Substitutions in a nanobody modelled against a CobW domain-containing protein

The starting design is a 116-residue nanobody (VHH), modelled against strands, a proline-rich loop and nearby helices of a CobW domain-containing protein from Strongyloidea. All structures and binding outcomes here are computer predictions, not measurements.

Target sequence: MFDVIILNEVTHEISDMAEFFKRLKVLLKENAPIVVLSRPKNPPLPVPESCLLLWRKLAPTREEIIAAAKAAQLNHTSFSAAVPISVDRFEWEKILYSGCFPAVKNTIKCTEKEIRDYCNNISGKVAFEEKLNIFLLKDS

Starting nanobody: QVQLVESGGGLVQPRGSLRLSCAASGFTISNYLMSWYRQAPGKEREMVSTITSDGSSTNYSDSVKGRFTISRDNAKNTVYLHMNSLKPEDTAVYYCNAQGPYPLPWGQGTQVTVSS

Predicted structure:
Amino acid sequence: MFDVIILNEVTHEISDMAEFFKRLKVLLKENAPIVVLSRPKNPPLPVPESCLLLWRKLAPTREEIIAAAKAAQLNHTSFSAAVPISVDRFEWEKILYSGCFPAVKNTIKCTEKEIRDYCNNISGKVAFEEKLNIFLLKDS
Amino acid sequence: QVQLVESGGGLVQPRGSLRLSCAASGFTISNYLMSWYRQAPGKEREMVSTITSDGSSTNYSDSVKGRFTISRDNAKNTVYLHMNSLKPEDTAVYYCNAQGPYPLPWGQGTQVTVSS
Repeated sequence: MFDVIILNEVTHEISDMAEFFKRLKVLLKENAPIVVLSRPKNPPLPVPESCLLLWRKLAPTREEIIAAAKAAQLNHTSFSAAVPISVDRFEWEKILYSGCFPAVKNTIKCTEKEIRDYCNNISGKVAFEEKLNIFLLKDS
Repeated sequence: QVQLVESGGGLVQPRGSLRLSCAASGFTISNYLMSWYRQAPGKEREMVSTITSDGSSTNYSDSVKGRFTISRDNAKNTVYLHMNSLKPEDTAVYYCNAQGPYPLPWGQGTQVTVSS
């Protein structure tokens, strides 16, 4: 029996989320939470639009995650975190080439040409927010 | 499509004030960190200020800190730069921008000239 289960950026890979939550519930101590961490379906990332097409197709909405929690008879509390980031354009390009999104690298994908073309249009620094949705799911 | 329109620039005396506006169309700024940049003649465009999507946090370059204030009105899809205590060194074309999965939309900018 676990005191907490953390789902870190995996909800886009789950086909029946309500059943999955029900299975996880059995592994938890009474009133222990499932913590779900998920990037928004439409993340404000400074990447080529084409790199997000598969992510947008697979990622659940906030409402879909909540509905799955309800179907699993779990109460929910949700909130968002946003971290402002400012990085040199050349460092950002290196980050993109290195595949800096390991949890989602198979769903947010850019070719070298797409990265180069996108980054060639940036002047100076890249400033954006990393956004994360956080769900606390509990048995009552 | 995606468009950013800067306005409010002009000629101003040293220690004067100006309020710049940036109206966005073709996308919704409420999801994005927004930035002001400036470009003086012969220099590269430099970041001046940023504001988070919900307006909770701001950042400023050392050259403008304490004199400039960035703000936003997400309902009007608009970002502002309130410029006080202006110096001749602030003379530049001012641009707003957002970094995201859209093409990088640079507007025409708005000229600020501080007489020496």

Numbering is sequential along each chain, with no antibody scheme. Binder Asn31, Leu33, Tyr37, Met47, Thr52, Ser53 and Gln99 line the target strand running from Lys125 to Lys131. Binder Tyr32 and Pro101 rest against target loop residue Pro44, and the backbone of binder Gly100 hydrogen-bonds to target Tyr118, in a helix. Each variant is made from, and compared with, the incumbent, the best design so far.

With p.Ser30Thr + p.Tyr32Asp in CDR1, predicted affinity worsens greatly. Binder Ser30 only grazes target Lys131, whereas Tyr32 lies against target Pro44, and the variant cannot be placed reliably. Aspartate is probably a poor replacement for an aromatic ring beside proline, although neither substitution is tested alone.

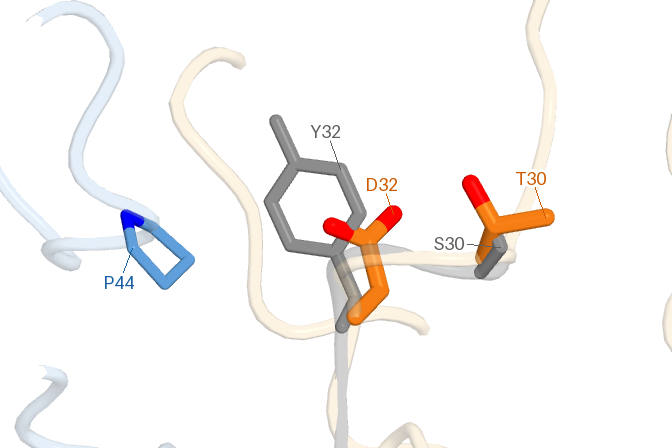
p.Tyr32Asp and p.Ser30Thr, laid onto the incumbent's pose near target Pro44, with old side chains gray, new ones orange and target residues blue. Only one of the repeated predictions is pictured each time, with dashes for its possible hydrogen bonds; the description keeps to bonds found in a majority of the models.

After p.Leu33Arg + p.Tyr102Glu, the binder is expected to show a large loss in affinity. In the incumbent, Leu33 nestles among target Pro84, Ala127, Phe128 and Glu129, while Tyr102 in CDR3 brushes target Glu49 and Tyr118. No dependable pose emerges. Arginine may be unsuited to that largely nonpolar patch, and glutamate may repel target Glu49.

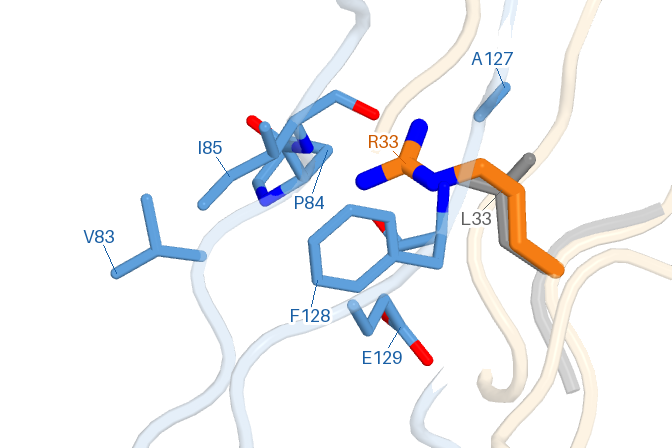
p.Leu33Arg, laid onto the incumbent's pose among target Pro84, Ala127, Phe128 and Glu129.

In this binder, p.Tyr32Ile + p.Ser53Phe sharply reduces predicted binding. Binder Ser53 in CDR2 hydrogen-bonds to target Glu129 and Lys131, which a phenylalanine side chain cannot do, and isoleucine removes the ring facing target Pro44. The variant's placement is uncertain, and either change could be responsible.

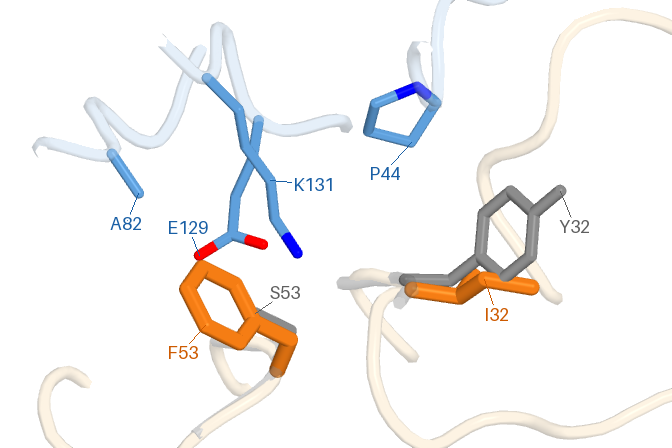
p.Ser53Phe and p.Tyr32Ile, laid onto the incumbent's pose beside target Pro44, Glu129 and Lys131.

Under p.Tyr102Gly + p.Pro103Ser, modelled affinity moves upward. Binder Gly102 replaces the tyrosine's marginal contacts with a backbone-to-backbone hydrogen bond to target Val47. Binder Ser103 skims target Tyr118 where proline made no lasting contact, while Pro101 loses its backbone bond to target Glu49. Added flexibility may let CDR3 settle against the target loop. This variant becomes the incumbent.

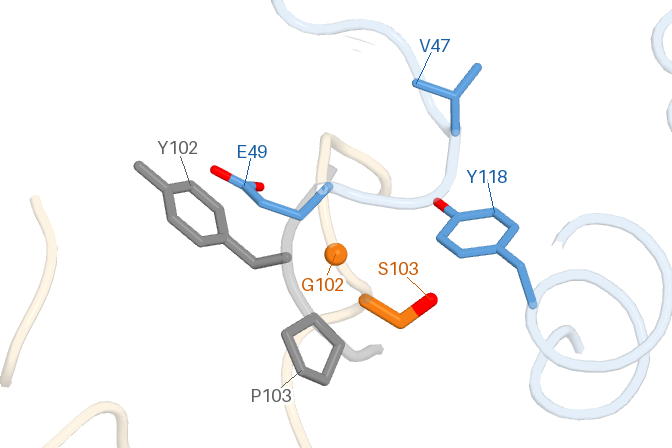
p.Tyr102Gly and p.Pro103Ser with target Val47, Glu49 and Tyr118.

The prediction for p.Gly100Asn + p.Ser103Pro is that binding is far down. Binder Asn100 gives up glycine's bond to target Tyr118, instead touching target Pro44 and bonding to the target Leu45 backbone. Binder Pro103 leans on target Tyr118, and Pro101 gains a backbone bond to target Val47 but leaves Pro44. Framework residues Tyr37 and Arg45 lose target Lys125 and Ser123, respectively, suggesting that the new loop contacts come at the cost of the wider fit.

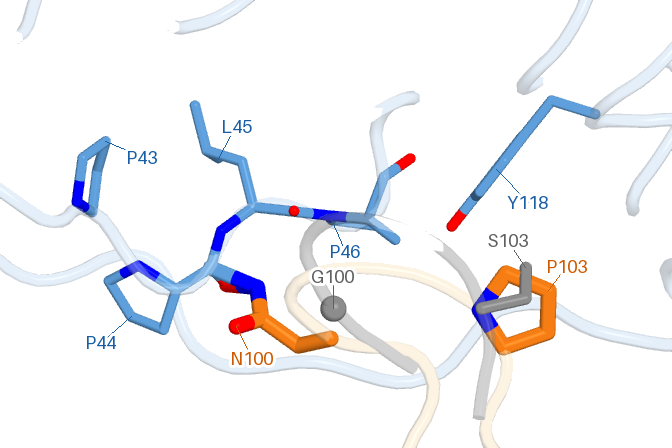
p.Gly100Asn and p.Ser103Pro with target Pro44, Leu45 and Tyr118.

With p.Thr52Tyr + p.Pro101Gln, predicted affinity worsens markedly. In the incumbent, Thr52 sits against target Pro84, and Pro101 against target Pro44 and Leu52. The variant has no well-defined position. Tyrosine may crowd the strands, while glutamine exchanges a rigid, nonpolar ring for a flexible, polar chain.

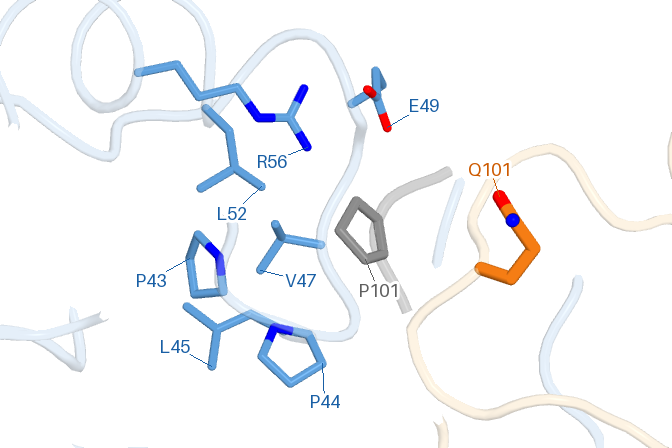
p.Pro101Gln, laid onto the incumbent's pose near target Pro44, Leu45 and Leu52.

After p.Gly100Lys + p.Leu104Asn, the binder is expected to show a gain in affinity. Binder Lys100 retains the backbone bond to target Tyr118. Where leucine made no persistent contact, binder Asn104 hydrogen-bonds to target Tyr118 and, through its backbone, to target Asn121. Elsewhere, binder Trp106 bonds to the target Asn121 backbone, Ser53 bonds to target Lys131, and Pro101 meets target Leu45. The amide plausibly suits these polar helix residues, though its share of the gain is not isolated. Both substitutions carry forward.

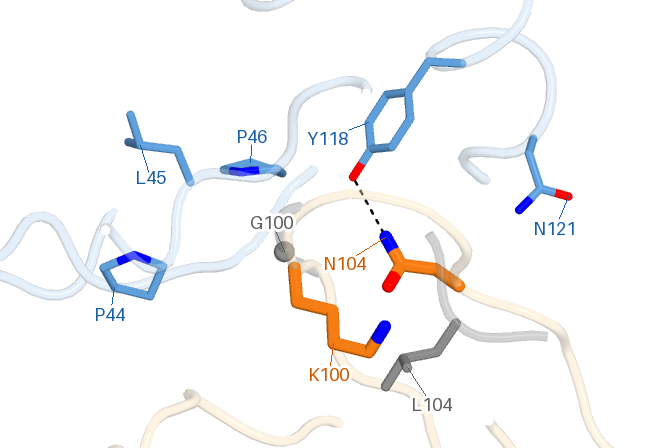
p.Gly100Lys and p.Leu104Asn with target Leu45, Tyr118 and Asn121.

In this binder, p.Tyr32Arg + p.Gly102Arg greatly reduces predicted binding. The incumbent's Tyr32 covers target Pro44, and its Gly102 backbone bonds to target Val47 and Glu49. Although arginine could in principle pair with that glutamate, no credible pose results. A long side chain may prevent the close approach that glycine allows.

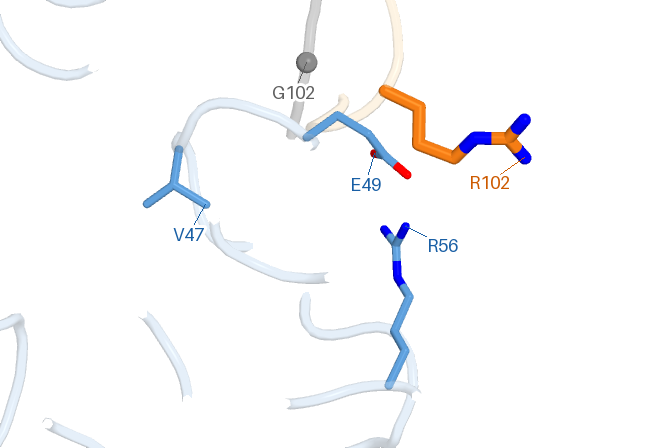
p.Gly102Arg with target Val47, Glu49 and Arg56.

Under p.Tyr32Leu + p.Thr52Ser, modelled affinity moves steeply downward. Binder Leu32 only brushes target Pro44. Binder Ser52, lacking threonine's methyl group, loses target Pro84 and scarcely reaches target Glu129. Both substitutions preserve broad chemical character but shrink the side chain, so lost packing is a likely cause.

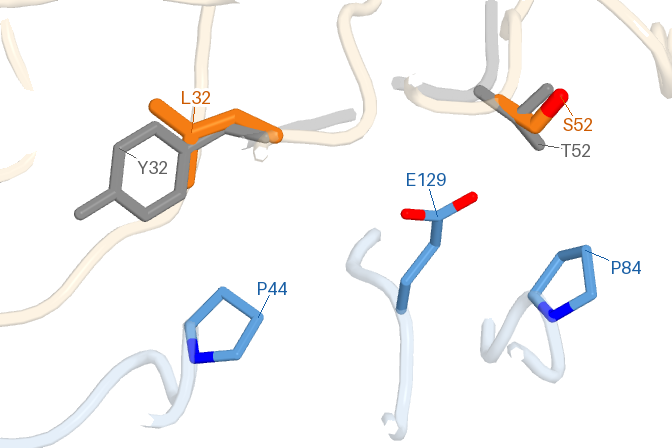
p.Thr52Ser and p.Tyr32Leu with target Pro44, Pro84 and Glu129.

The prediction for p.Leu33Tyr + p.Asn104His is that binding is far down. These replace the leucine lying against target Ala127, Phe128 and Glu129 and the asparagine bonded to target Tyr118 and Asn121. The variant cannot be positioned with confidence, perhaps because the rings are too bulky for one or both sites.

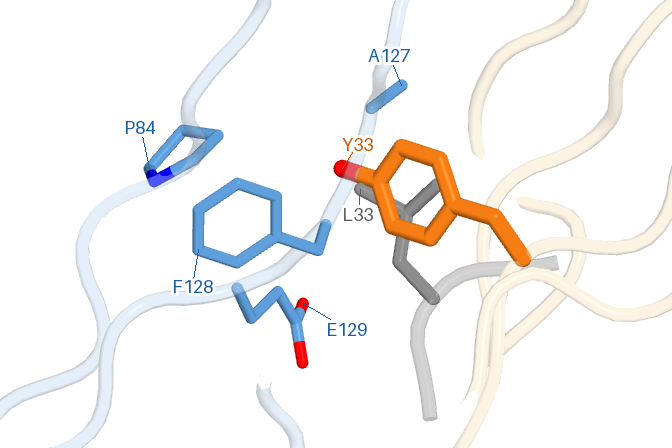
p.Leu33Tyr with target Pro84, Ala127, Phe128 and Glu129.

With p.Asn31Asp + p.Asn104Gly, predicted affinity worsens. Binder Asp31 loses the backbone bond to target Lys131 and, despite its complementary charge, only grazes that lysine and target Pro44. Binder Gly104 keeps neither bond to target Tyr118 or Asn121. The result is consistent with these hydrogen bonds supporting the interface.

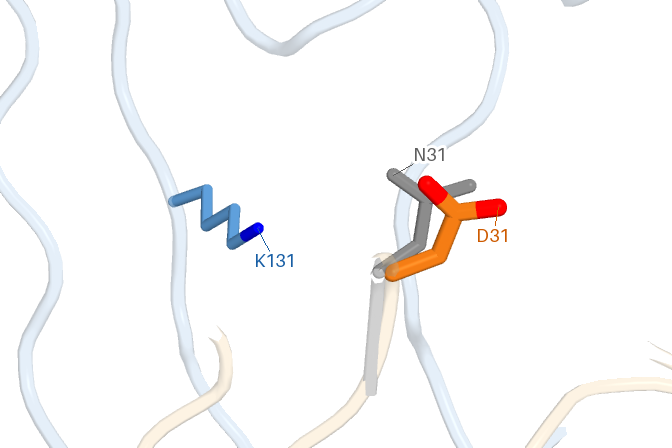
p.Asn31Asp beside target Lys131.

After p.Asn31Lys + p.Leu33Val, the binder is expected to show a large loss in affinity. No reliable pose remains to compare with the incumbent's contacts along target Ala127 to Lys131. The new lysine may repel target Lys131, to which binder Asn31 was bonded, and valine may be too short to fill leucine's place.

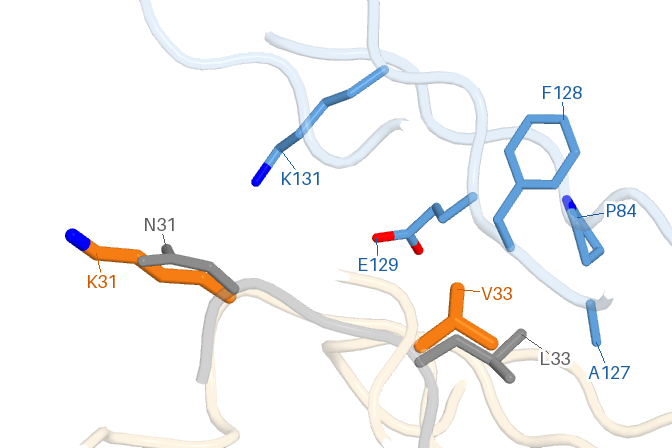
p.Leu33Val and p.Asn31Lys with target Pro84, Ala127, Phe128, Glu129 and Lys131.

In this binder, p.Tyr32Arg + p.Gly102Pro severely reduces predicted binding, and the placement is again uncertain. Arginine removes the aromatic partner of target Pro44. Proline restricts the backbone and has no amide hydrogen to donate, which could disrupt the bonds that binder Gly102 makes to target Val47 and Glu49.

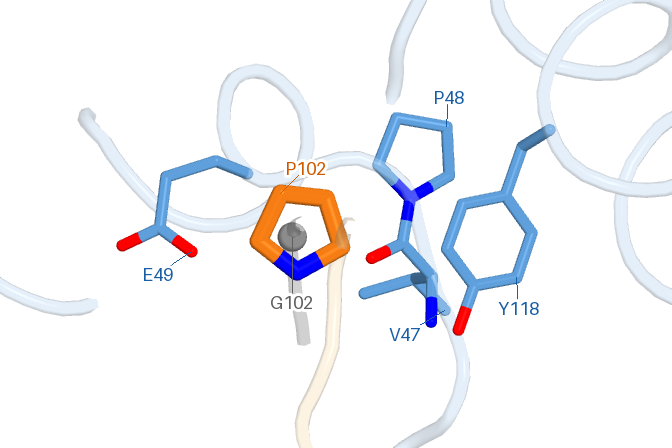
p.Gly102Pro, laid onto the incumbent's pose near target Val47, Pro48 and Glu49.

Under p.Asn31Ala + p.Tyr32Arg, modelled affinity moves downward. Binder Ala31 loses the backbone bond to target Lys131, and Arg32 makes only glancing contact with target Pro44 and Glu129. Binder Ser53 also loses its bond to target Lys131, although Gln99 gains contact with target Pro46. This loss is milder than with the earlier Arg32 variants, suggesting that replacing binder Gly102 added to theirs.

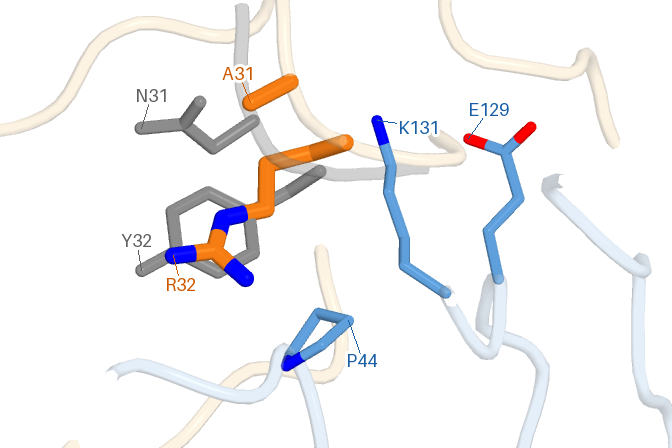
p.Asn31Ala and p.Tyr32Arg with target Pro44, Glu129 and Lys131.

The prediction for p.Asn31Tyr + p.Thr58Ala is that binding is up. Binder Tyr31 keeps the backbone bond to target Lys131, lies against that lysine and target Pro44, and adds a hydrogen bond to the target Asn42 backbone. Binder Thr52 loses contact with target Glu129. Position 58 in CDR2 makes no sustained target contact before or after, so the tyrosine, bridging loop and strand, is the likelier source of the gain. Both substitutions are kept.

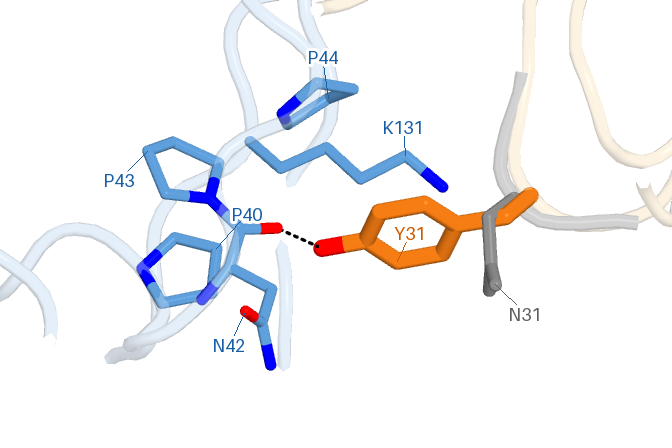
p.Asn31Tyr with target Asn42, Pro44 and Lys131.

This variant is the best overall, with a confidently modelled interface and predicted binding far better than the starting design's. It carries p.Asn31Tyr + p.Thr58Ala + p.Gly100Lys + p.Tyr102Gly + p.Pro103Ser + p.Leu104Asn.

Final nanobody: QVQLVESGGGLVQPRGSLRLSCAASGFTISYYLMSWYRQAPGKEREMVSTITSDGSSANYSDSVKGRFTISRDNAKNTVYLHMNSLKPEDTAVYYCNAQKPGSNPWGQGTQVTVSS

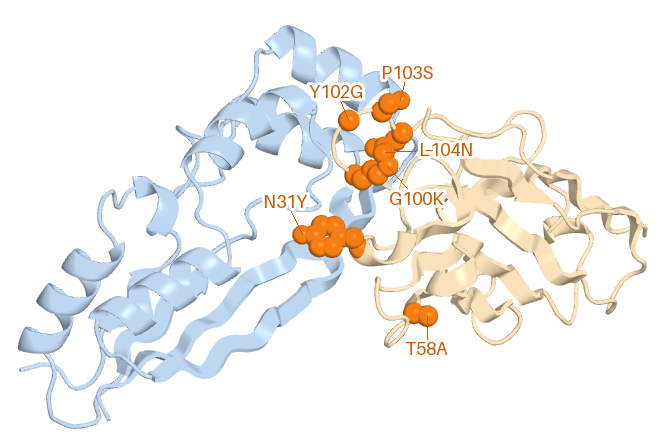
The final complex, with the target pale blue, the binder pale orange and side chains that differ from the start as orange spheres.

Although paired substitutions leave individual contributions uncertain, the predictions favor rings around target Pro44: tyrosines at binder positions 31 and 32 and proline at 101. Against the target strands, they favor a medium-sized hydrophobic leucine at binder position 33 and small hydroxyl-bearing residues, Thr52 and Ser53, with framework Tyr37 and Met47 holding the Lys125 end. In CDR3, they favor glycine at 102 for backbone bonding to target Val47, asparagine at 104 for target Tyr118 and Asn121, and a residue at 100 whose backbone still reaches Tyr118, as lysine's does.

The predictions disfavor replacing binder Tyr32 with charged or aliphatic residues, resizing Leu33 or Thr52, and adding bulk or rigidity at Ser53 or Gly102. They also weigh against charge at binder position 31 and against new CDR3 contacts that cost the framework its hold on the target.